# Mutating a minibinder against QueE

The starting design was a helical minibinder of 99 residues, modelled against a patch of loops and helices on 7-carboxy-7-deazaguanine synthase (QueE) from Hyperthermus butylicus. Every structure and binding effect described here came from prediction, not from a laboratory test.

Target sequence: MSRSARRKTSALNTVLRVVEVFASIQGEGPFTGTYSVFVRLAGCNLRCPFCDTRYAWSLEAGKPLGVEELVEEIARYEPSLVVITGGEPLLQRHPLNSLVEGLESLGLRVQLETNGILPAPARDEQLWRVYHVVSPKDVPVRVPGAKLHPSWVDYARATGRAWFKFLVANEQHVREVAEYVAKLGIPRSRVYIMPLTPEKLDMKELLELHSRIASLAVKWRLNFSPRLHLLVQLP

Starting binder: SEFLRLAKIYQRAAERALRKGDYEKAVYYLYLVAEFALEKGDLELAIEYLEKAAEIAQRANLRELEARVYELLARVYEALGDKEKAEEYRRKAEEIREG

Folding the sequences together gives this model.
């Protein structure tokens, strides 16, 4: 087998379909406020009615980028955190593990955002060592086909590197989240509730919604996630 | 009240979605307004919003959301003591779920 044939086979495994790369702050979850570079991968295995990134649903929405090229682009921003999001990033699992390897070799901290339908990382994956914010869509928002894979709870327990973030609109939703995480054995310290936020709210509406959900977080002894980037008008 | 102001946030969001032709978001936000009405114990108001959501979902061919709206309508009519309407909406939801 020639060296040329082996190189061509390997190159197919090092390409990601990328919708956008941009600098901003992480506005949600445990790393809120961190200077971040966001990498939005194409493709999603859900069609949530409230999704505000529908332009990332199709794999064809992504531009093919080589992993080495992408690592160099990300490094130029000098980020404190690299946030891999999408669509659903785990649909591109194999090249994603290569991206994580490249970013870690530069000492860059990585966080993945996932809907948790696909299994948690195995011990031999590069993704095993990064941080994960898992956003289940089965409870309370009840998106069809959105069942959380049980391996995420095992992964969180084994590694301490996963947190669970839930969209909520009212107290009944928060009650459902509390019951759901208790049944799964997820400790409250790993759970965030976040306002289900329609597009185009004015600042007064944004603050009222944040205030209500934050009060419920205190009442239910759960962590609160803002949508800080909306409050400060960043992408 | 705070509760009413929050429900109006989602109601206005539904109206904006309708104006933009985003019927999926409109139905979803009307469903949330109905959940607020149920939380307040206002079953008649919940029905009003759910019937509007069902009408939009049906005309826009949003089968999954239409079924979800019918399922909640069935629960609301059961709470009202109208077993006939509750069964009717359960059947409508099941028909969609079965294909």
């Amino acid at each position: 087998m020639s060296r040329s044939a082996r190189r061509k086979t390997s190159a197919l495994n090092t390409v990601l379909r990328v919708v956008e790369v941009f600098a901003s702050i992480q506005g949600e979850g445990p790393f809120t406020g961190t200077y971040s570079v966001f990498v939005r991968l194409a493709g999603c295995n859900l069609r949530c009615p409230f999704c505000d990134t529908r332009y990332a649903w199709s794999l064809e929405a992504g531009k093919p980028l080589g992993v080495e090229e992408l690592v160099e682009e990300i490094a130029r921003y000098e980020p404190s955190l690299v946030v891999i999001t999408g669509g659903e990033p785990l649909l591109q699992r194999h090249p994603l593990n290569s991206l994580v390897e490249g970013l870690e070799s530069l000492g860059l901290r990585v966080q993945l955002e996932t809907n948790g339908i696909l299994p948690a990382p195995a011990r031999d994956e590069q993704l095993w060592r990064v941080y994960h914010v898992v956003s289940p869509k089965d409870v309370p928002v009840r998106v069809p086909g959105a069942k959380l894979h049980p391996s995420w709870v095992d992964y969180a327990r084994a590694t301490g590197r996963a947190w669970f973030k839930f969209l909520v609109a009212n107290e009944q939703h928060v009650r459902e989240v509390a019951e759901y995480v208790a049944k799964l054995g997820i400790p409250r310290s790993r759970v965030y509730i976040m306002p289900l936020t329609p597009e185009k709210l004015d600042m007064k509406e944004l603050l009222e919604l944040h205030s209500r959900i934050a009060s419920l977080a205190v009442k239910w002894r759960l962590n609160f996630s803002p949508r800080l980037h909306l409050l400060v008008q960043l992408p | 009240s705070e509760f009413l102001r929050l429900a109006k946030i989602y109601q206005r969001a539904a109206e904006r979605a309708l104006r933009k032709g985003d019927y999926e978001k409109a139905v979803y936000y009307l469903y949330l307004v109905a959940e607020f009405a149920l939380e307040k114990g206002d079953l008649e108001l919940a029905i009003e919003y759910l019937e509007k959501a069902a009408e939009i979902a049906q005309r826009a061919n949003l089968r999954e959301l239409e079924a979800r709206v019918y399922e909640l309508l069935a629960r609301v009519y059961e709470a009202l003591g109208d077993k006939e309407k509750a069964e009717e909406y359960r059947r409508k939801a099941e028909e969609i779920r079965e294909g």

On the binder's first helix, L6 and I9 lay against target L201, E205, E208 and R212, while R5, R12 and K20 formed salt bridges to target glutamates. Binder Y10 touched target A169 and P198 and hydrogen-bonded to the backbone of L196. On the second helix, Y28, Y29 and L32 covered a nonpolar target surface made of P49, F50, A169, L196 and P198. The fourth helix met the target loop running from V141 to P144.

Each variant was made from the best design so far, called the baseline, and compared with it. All mutations were in the binder.

## L32->M/F36->L

The predicted outcome of L32->M/F36->L was no real change in binding. On the second helix, L32 had rested on target A169 and L196, whereas methionine lay against H173. F36 had packed against target N170, and the smaller leucine only grazed A169 and N170. The new contacts may have offset the lost ones. Neither mutation was kept.

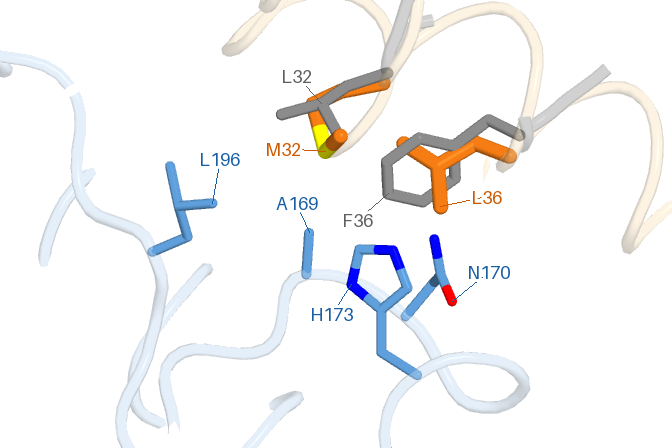
L32->M/F36->L near target A169, N170, H173 and L196, with old side chains gray, new ones orange and target residues blue. Dashes in these pictures mark polar contacts in a single prediction; only those that persist from model to model count as bonds in the text.

## V27->I/F36->L/L38->E

V27->I/F36->L/L38->E was a probable wash in the model. Positions 27 and 38, on the second helix, had no lasting target contact before or after. L36 again only brushed target A169 and N170, suggesting that the aromatic ring was dispensable. The baseline stayed.

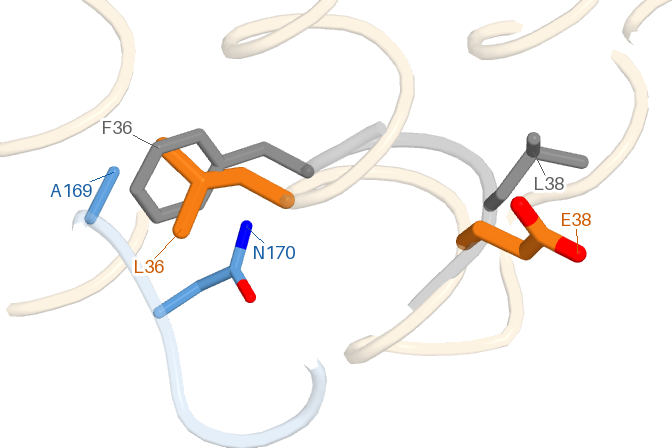
F36->L and L38->E, shown with target A169 and N170.

## F36->L/R63->E

Where F36->L/R63->E was made, predicted affinity climbed. This time L36 sat against target N170, as phenylalanine had, and binder I9 gained a contact with target E208. Position 63, on the fourth helix, reversed its charge but had no steady target partner in either form. The contacts did not clearly explain the gain, and neither mutation could be credited alone. Both entered the baseline.

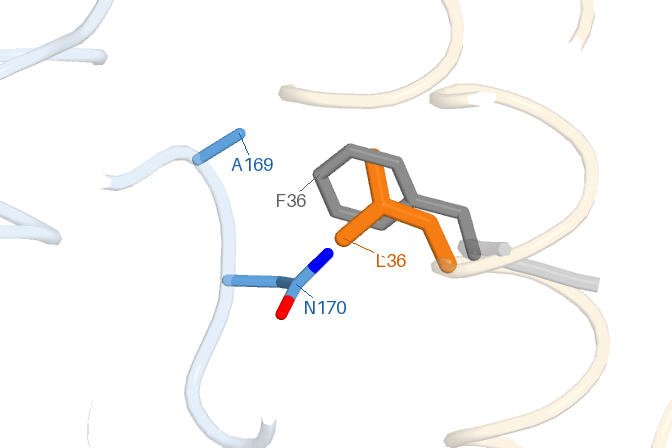
F36->L beside target A169 and N170.

## I9->T

Following I9->T, the complex was predicted to be less stable. On the first helix, isoleucine had spanned target L201, E205 and E208, but threonine reached only the first two. Binder L6 also lost its contact with target R212. A smaller, more polar side chain probably covered this leucine and the glutamates' carbon stems less well, and new salt bridges elsewhere did not compensate. I9 was retained.

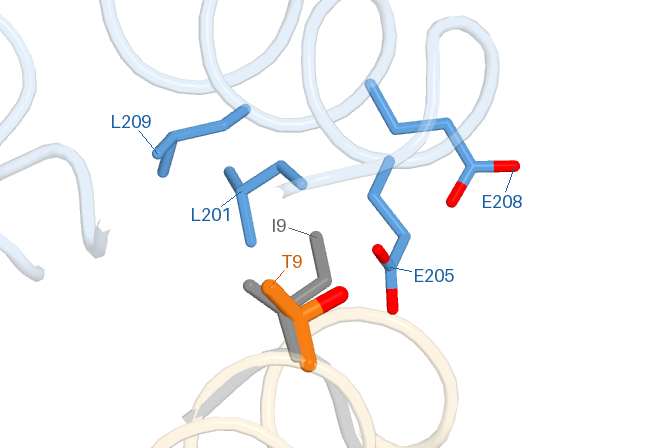
I9->T among target L201, E205, E208 and L209.

## E63->R/R75->K

When E63->R/R75->K was applied, binding was expected to persist unchanged. Neither fourth-helix position held a steady target contact before or after. Elsewhere, binder E24 gained a salt bridge to target R54, with no evident benefit. The variant was set aside.

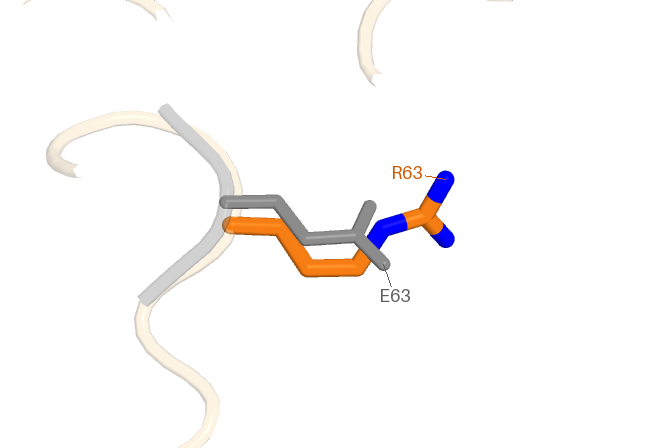
E63->R, with no target residue near enough to draw.

## E63->R/E64->Y

As computed, E63->R/E64->Y left the complex about as stable as before. Position 63 remained out of contact, and its neighbour at 64 leaned on target P144 as either glutamate or tyrosine. Aromatic rings often pack well on proline, but this one found no additional partner. Neither mutation was carried forward.

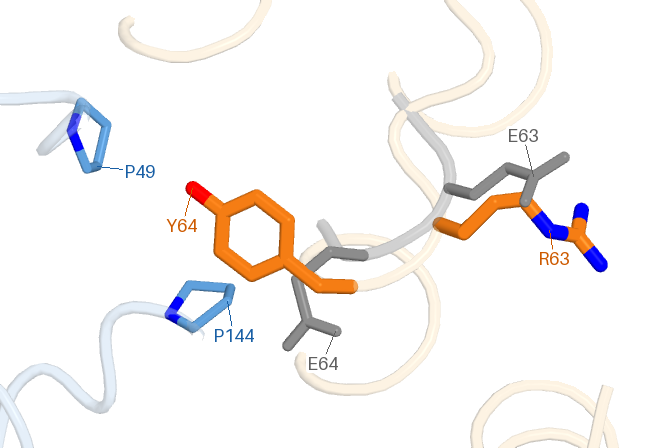
E63->R/E64->Y, shown with target P49 and P144.

## E63->R/A67->E

The modelled outcome of E63->R/A67->E was no appreciable change in binding. Neither fourth-helix site engaged the target before or after. Target R142 gained a hydrogen bond from binder Y31 but lost the one from binder R68 to its backbone, perhaps an even trade. The baseline held.

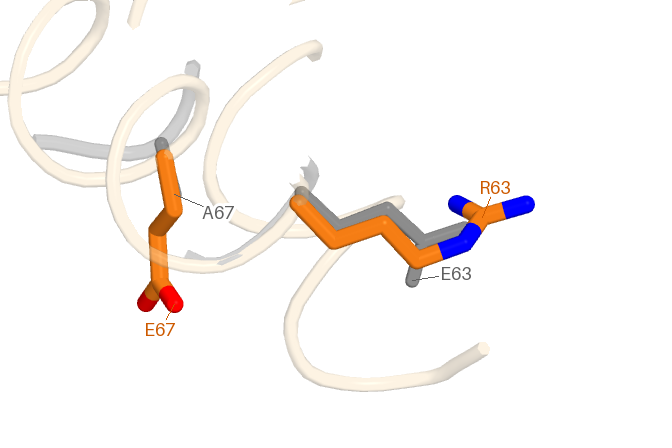
E63->R/A67->E, with no target residue within drawing range.

## E24->D/E71->D

E24->D/E71->D was a probable improvement in predicted binding. On the second helix, E24 had touched target P49. Aspartate kept that contact and added a salt bridge to target R54, which lost its bridge to binder D22. The shorter, less flexible side chain may have positioned the charge more favorably. Position 71, on the fourth helix, made no steady contact either way, so D24 was the likelier cause, although this variant did not isolate it. Both mutations joined the baseline.

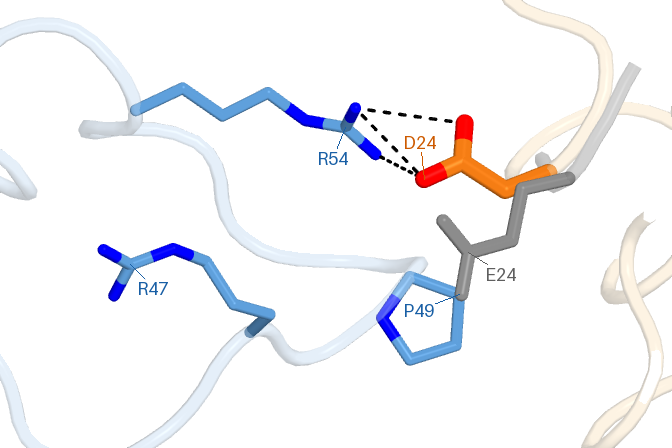
E24->D near target R47, P49 and R54.

## Y10->K

Where Y10->K was made, predicted affinity fell sharply. This first-helix tyrosine had packed against target A169 and P198 while hydrogen-bonding to the L196 backbone. The lysine variant could not be placed reliably on the target, so its contacts were unknown. Exchanging a broad ring for a flexible, charged chain probably cost both the packing and the hydrogen bond at a largely nonpolar site. Y10 stayed.

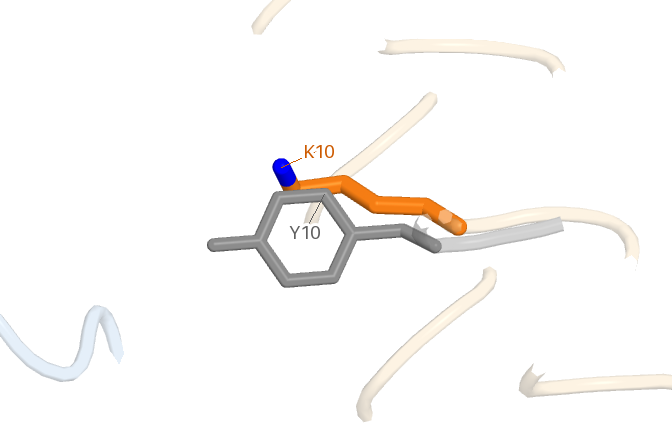
Y10->K, with the old binder overlaid on the new pose and no target residue close enough to show.

## L18->R

Following L18->R, the modelled complex was about equally stable. Neither leucine nor arginine at this first-helix position kept contact with the target, which probably explained why a positive charge was tolerated here but not at position 10. The mutation was not kept.

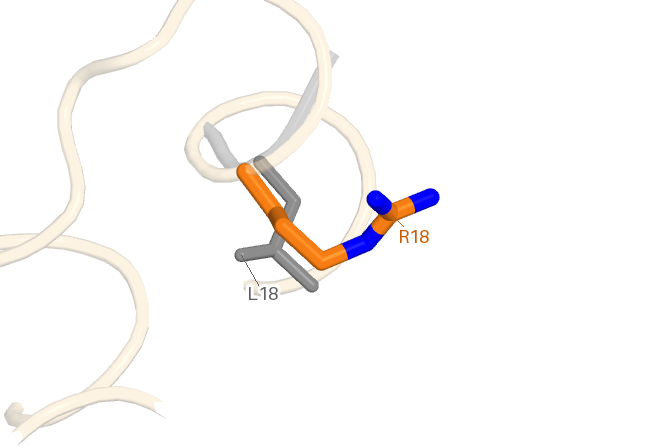
L18->R, with no target residue near enough to appear.

## D71->E

When D71->E was applied, binding was expected to remain much the same. Neither acid engaged the target steadily. This reversal undid half of E24->D/E71->D without clear cost, pointing to D24 as the source of that gain. The baseline kept D71.

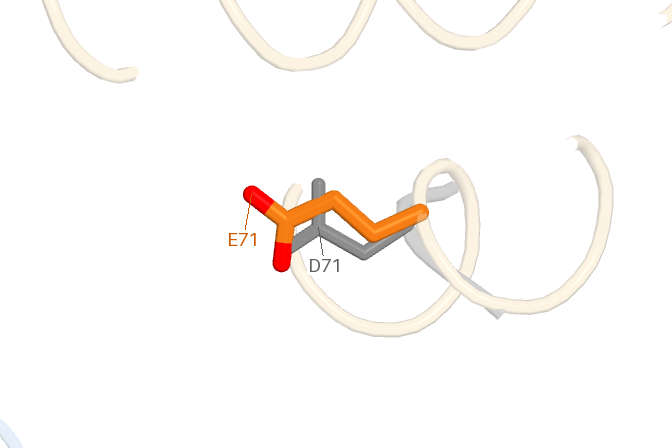
D71->E, with no target residue close enough to draw.

## D24->E/E63->R/D71->Q

In the prediction, D24->E/E63->R/D71->Q destabilized the complex. E24 still touched target P49 and paired with R54, binder D22 regained its own bridge to R54, and positions 63 and 71 stayed out of contact. The contacts therefore did not explain the loss. It fitted a preference for aspartate at 24, though the other mutations could have contributed. All three were discarded.

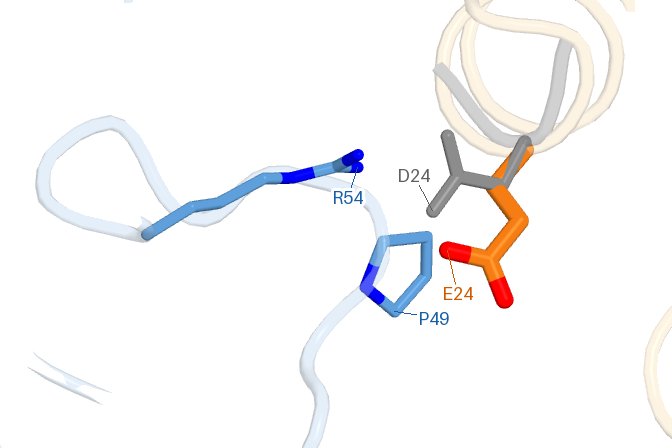
D24->E beside target P49 and R54.

## R68->L

The predicted outcome of R68->L was a gain in binding. On the fourth helix, arginine had lain against target R142 and hydrogen-bonded to the backbones of V141 and R142. Leucine kept only the packing, while binder Y28 gained a hydrogen bond to the target V141 backbone, and binder E39 gained one to that of target Q172.

Leucine plausibly suited the carbon stem of target R142 without bringing a second positive charge beside it. Losing hydrogen bonds was thus not necessarily a penalty. This variant became the baseline.

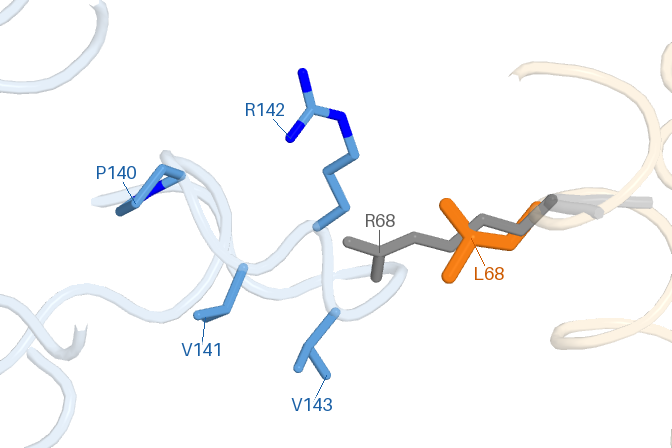
R68->L against target P140, V141, R142 and V143.

## E63->R

E63->R was computed to be a probable wash. Neither residue had a lasting target contact. Tested alone, the reversal suggested that the charge at 63 mattered little in this background, even though E63 had arrived in a favorable pair. The baseline was unchanged.

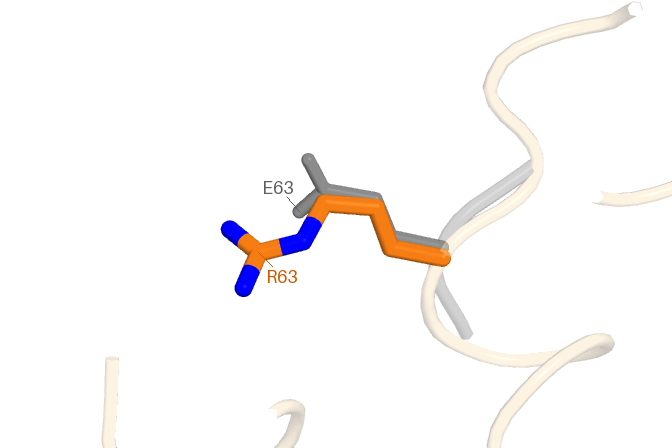
E63->R, with no target residue in drawing range.

## The resulting design and what the target favored

The best design was the baseline established by R68->L. It carried E24->D/F36->L/R63->E/R68->L/E71->D, had a confidently modelled interface, and was predicted to bind far better than the start.

Final binder: SEFLRLAKIYQRAAERALRKGDYDKAVYYLYLVAELALEKGDLELAIEYLEKAAEIAQRANLEELEALVYDLLARVYEALGDKEKAEEYRRKAEEIREG

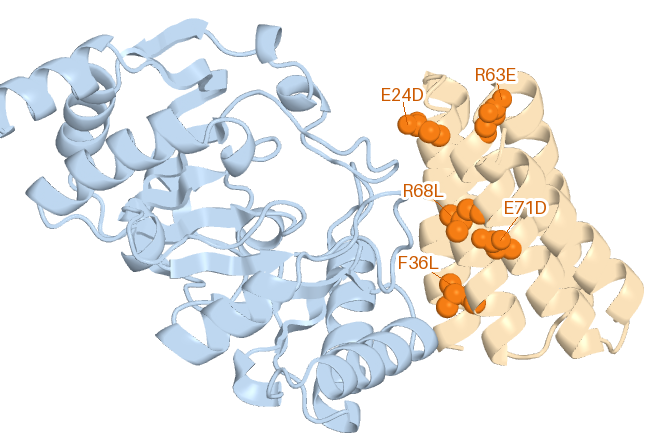
The whole final complex, with the target pale blue, the binder pale orange and side chains that differ from the start as orange spheres.

The predictions favored a nonpolar core anchored by tyrosine at binder position 10, against target A169, L196 and P198, and supported by isoleucine at 9, against target L201, E205 and E208. Binder Y28, Y29 and L32 extended that surface, while R5, R12 and K20 paired with target glutamates. Of those six, only L32 was varied, so the case for the others rested on contacts alone.

Around the core, the predictions favored a short acid at binder position 24, facing target R54, and leucine over arginine at 68, beside target R142. Leucine sufficed at 36, and either glutamate or tyrosine served at 64. Positions without steady contact, such as 18, 63 and 71, showed little effect when changed alone. The changes to avoid, by prediction, were shrinking I9 to a polar threonine and, above all, replacing the ring of Y10 with a charged lysine.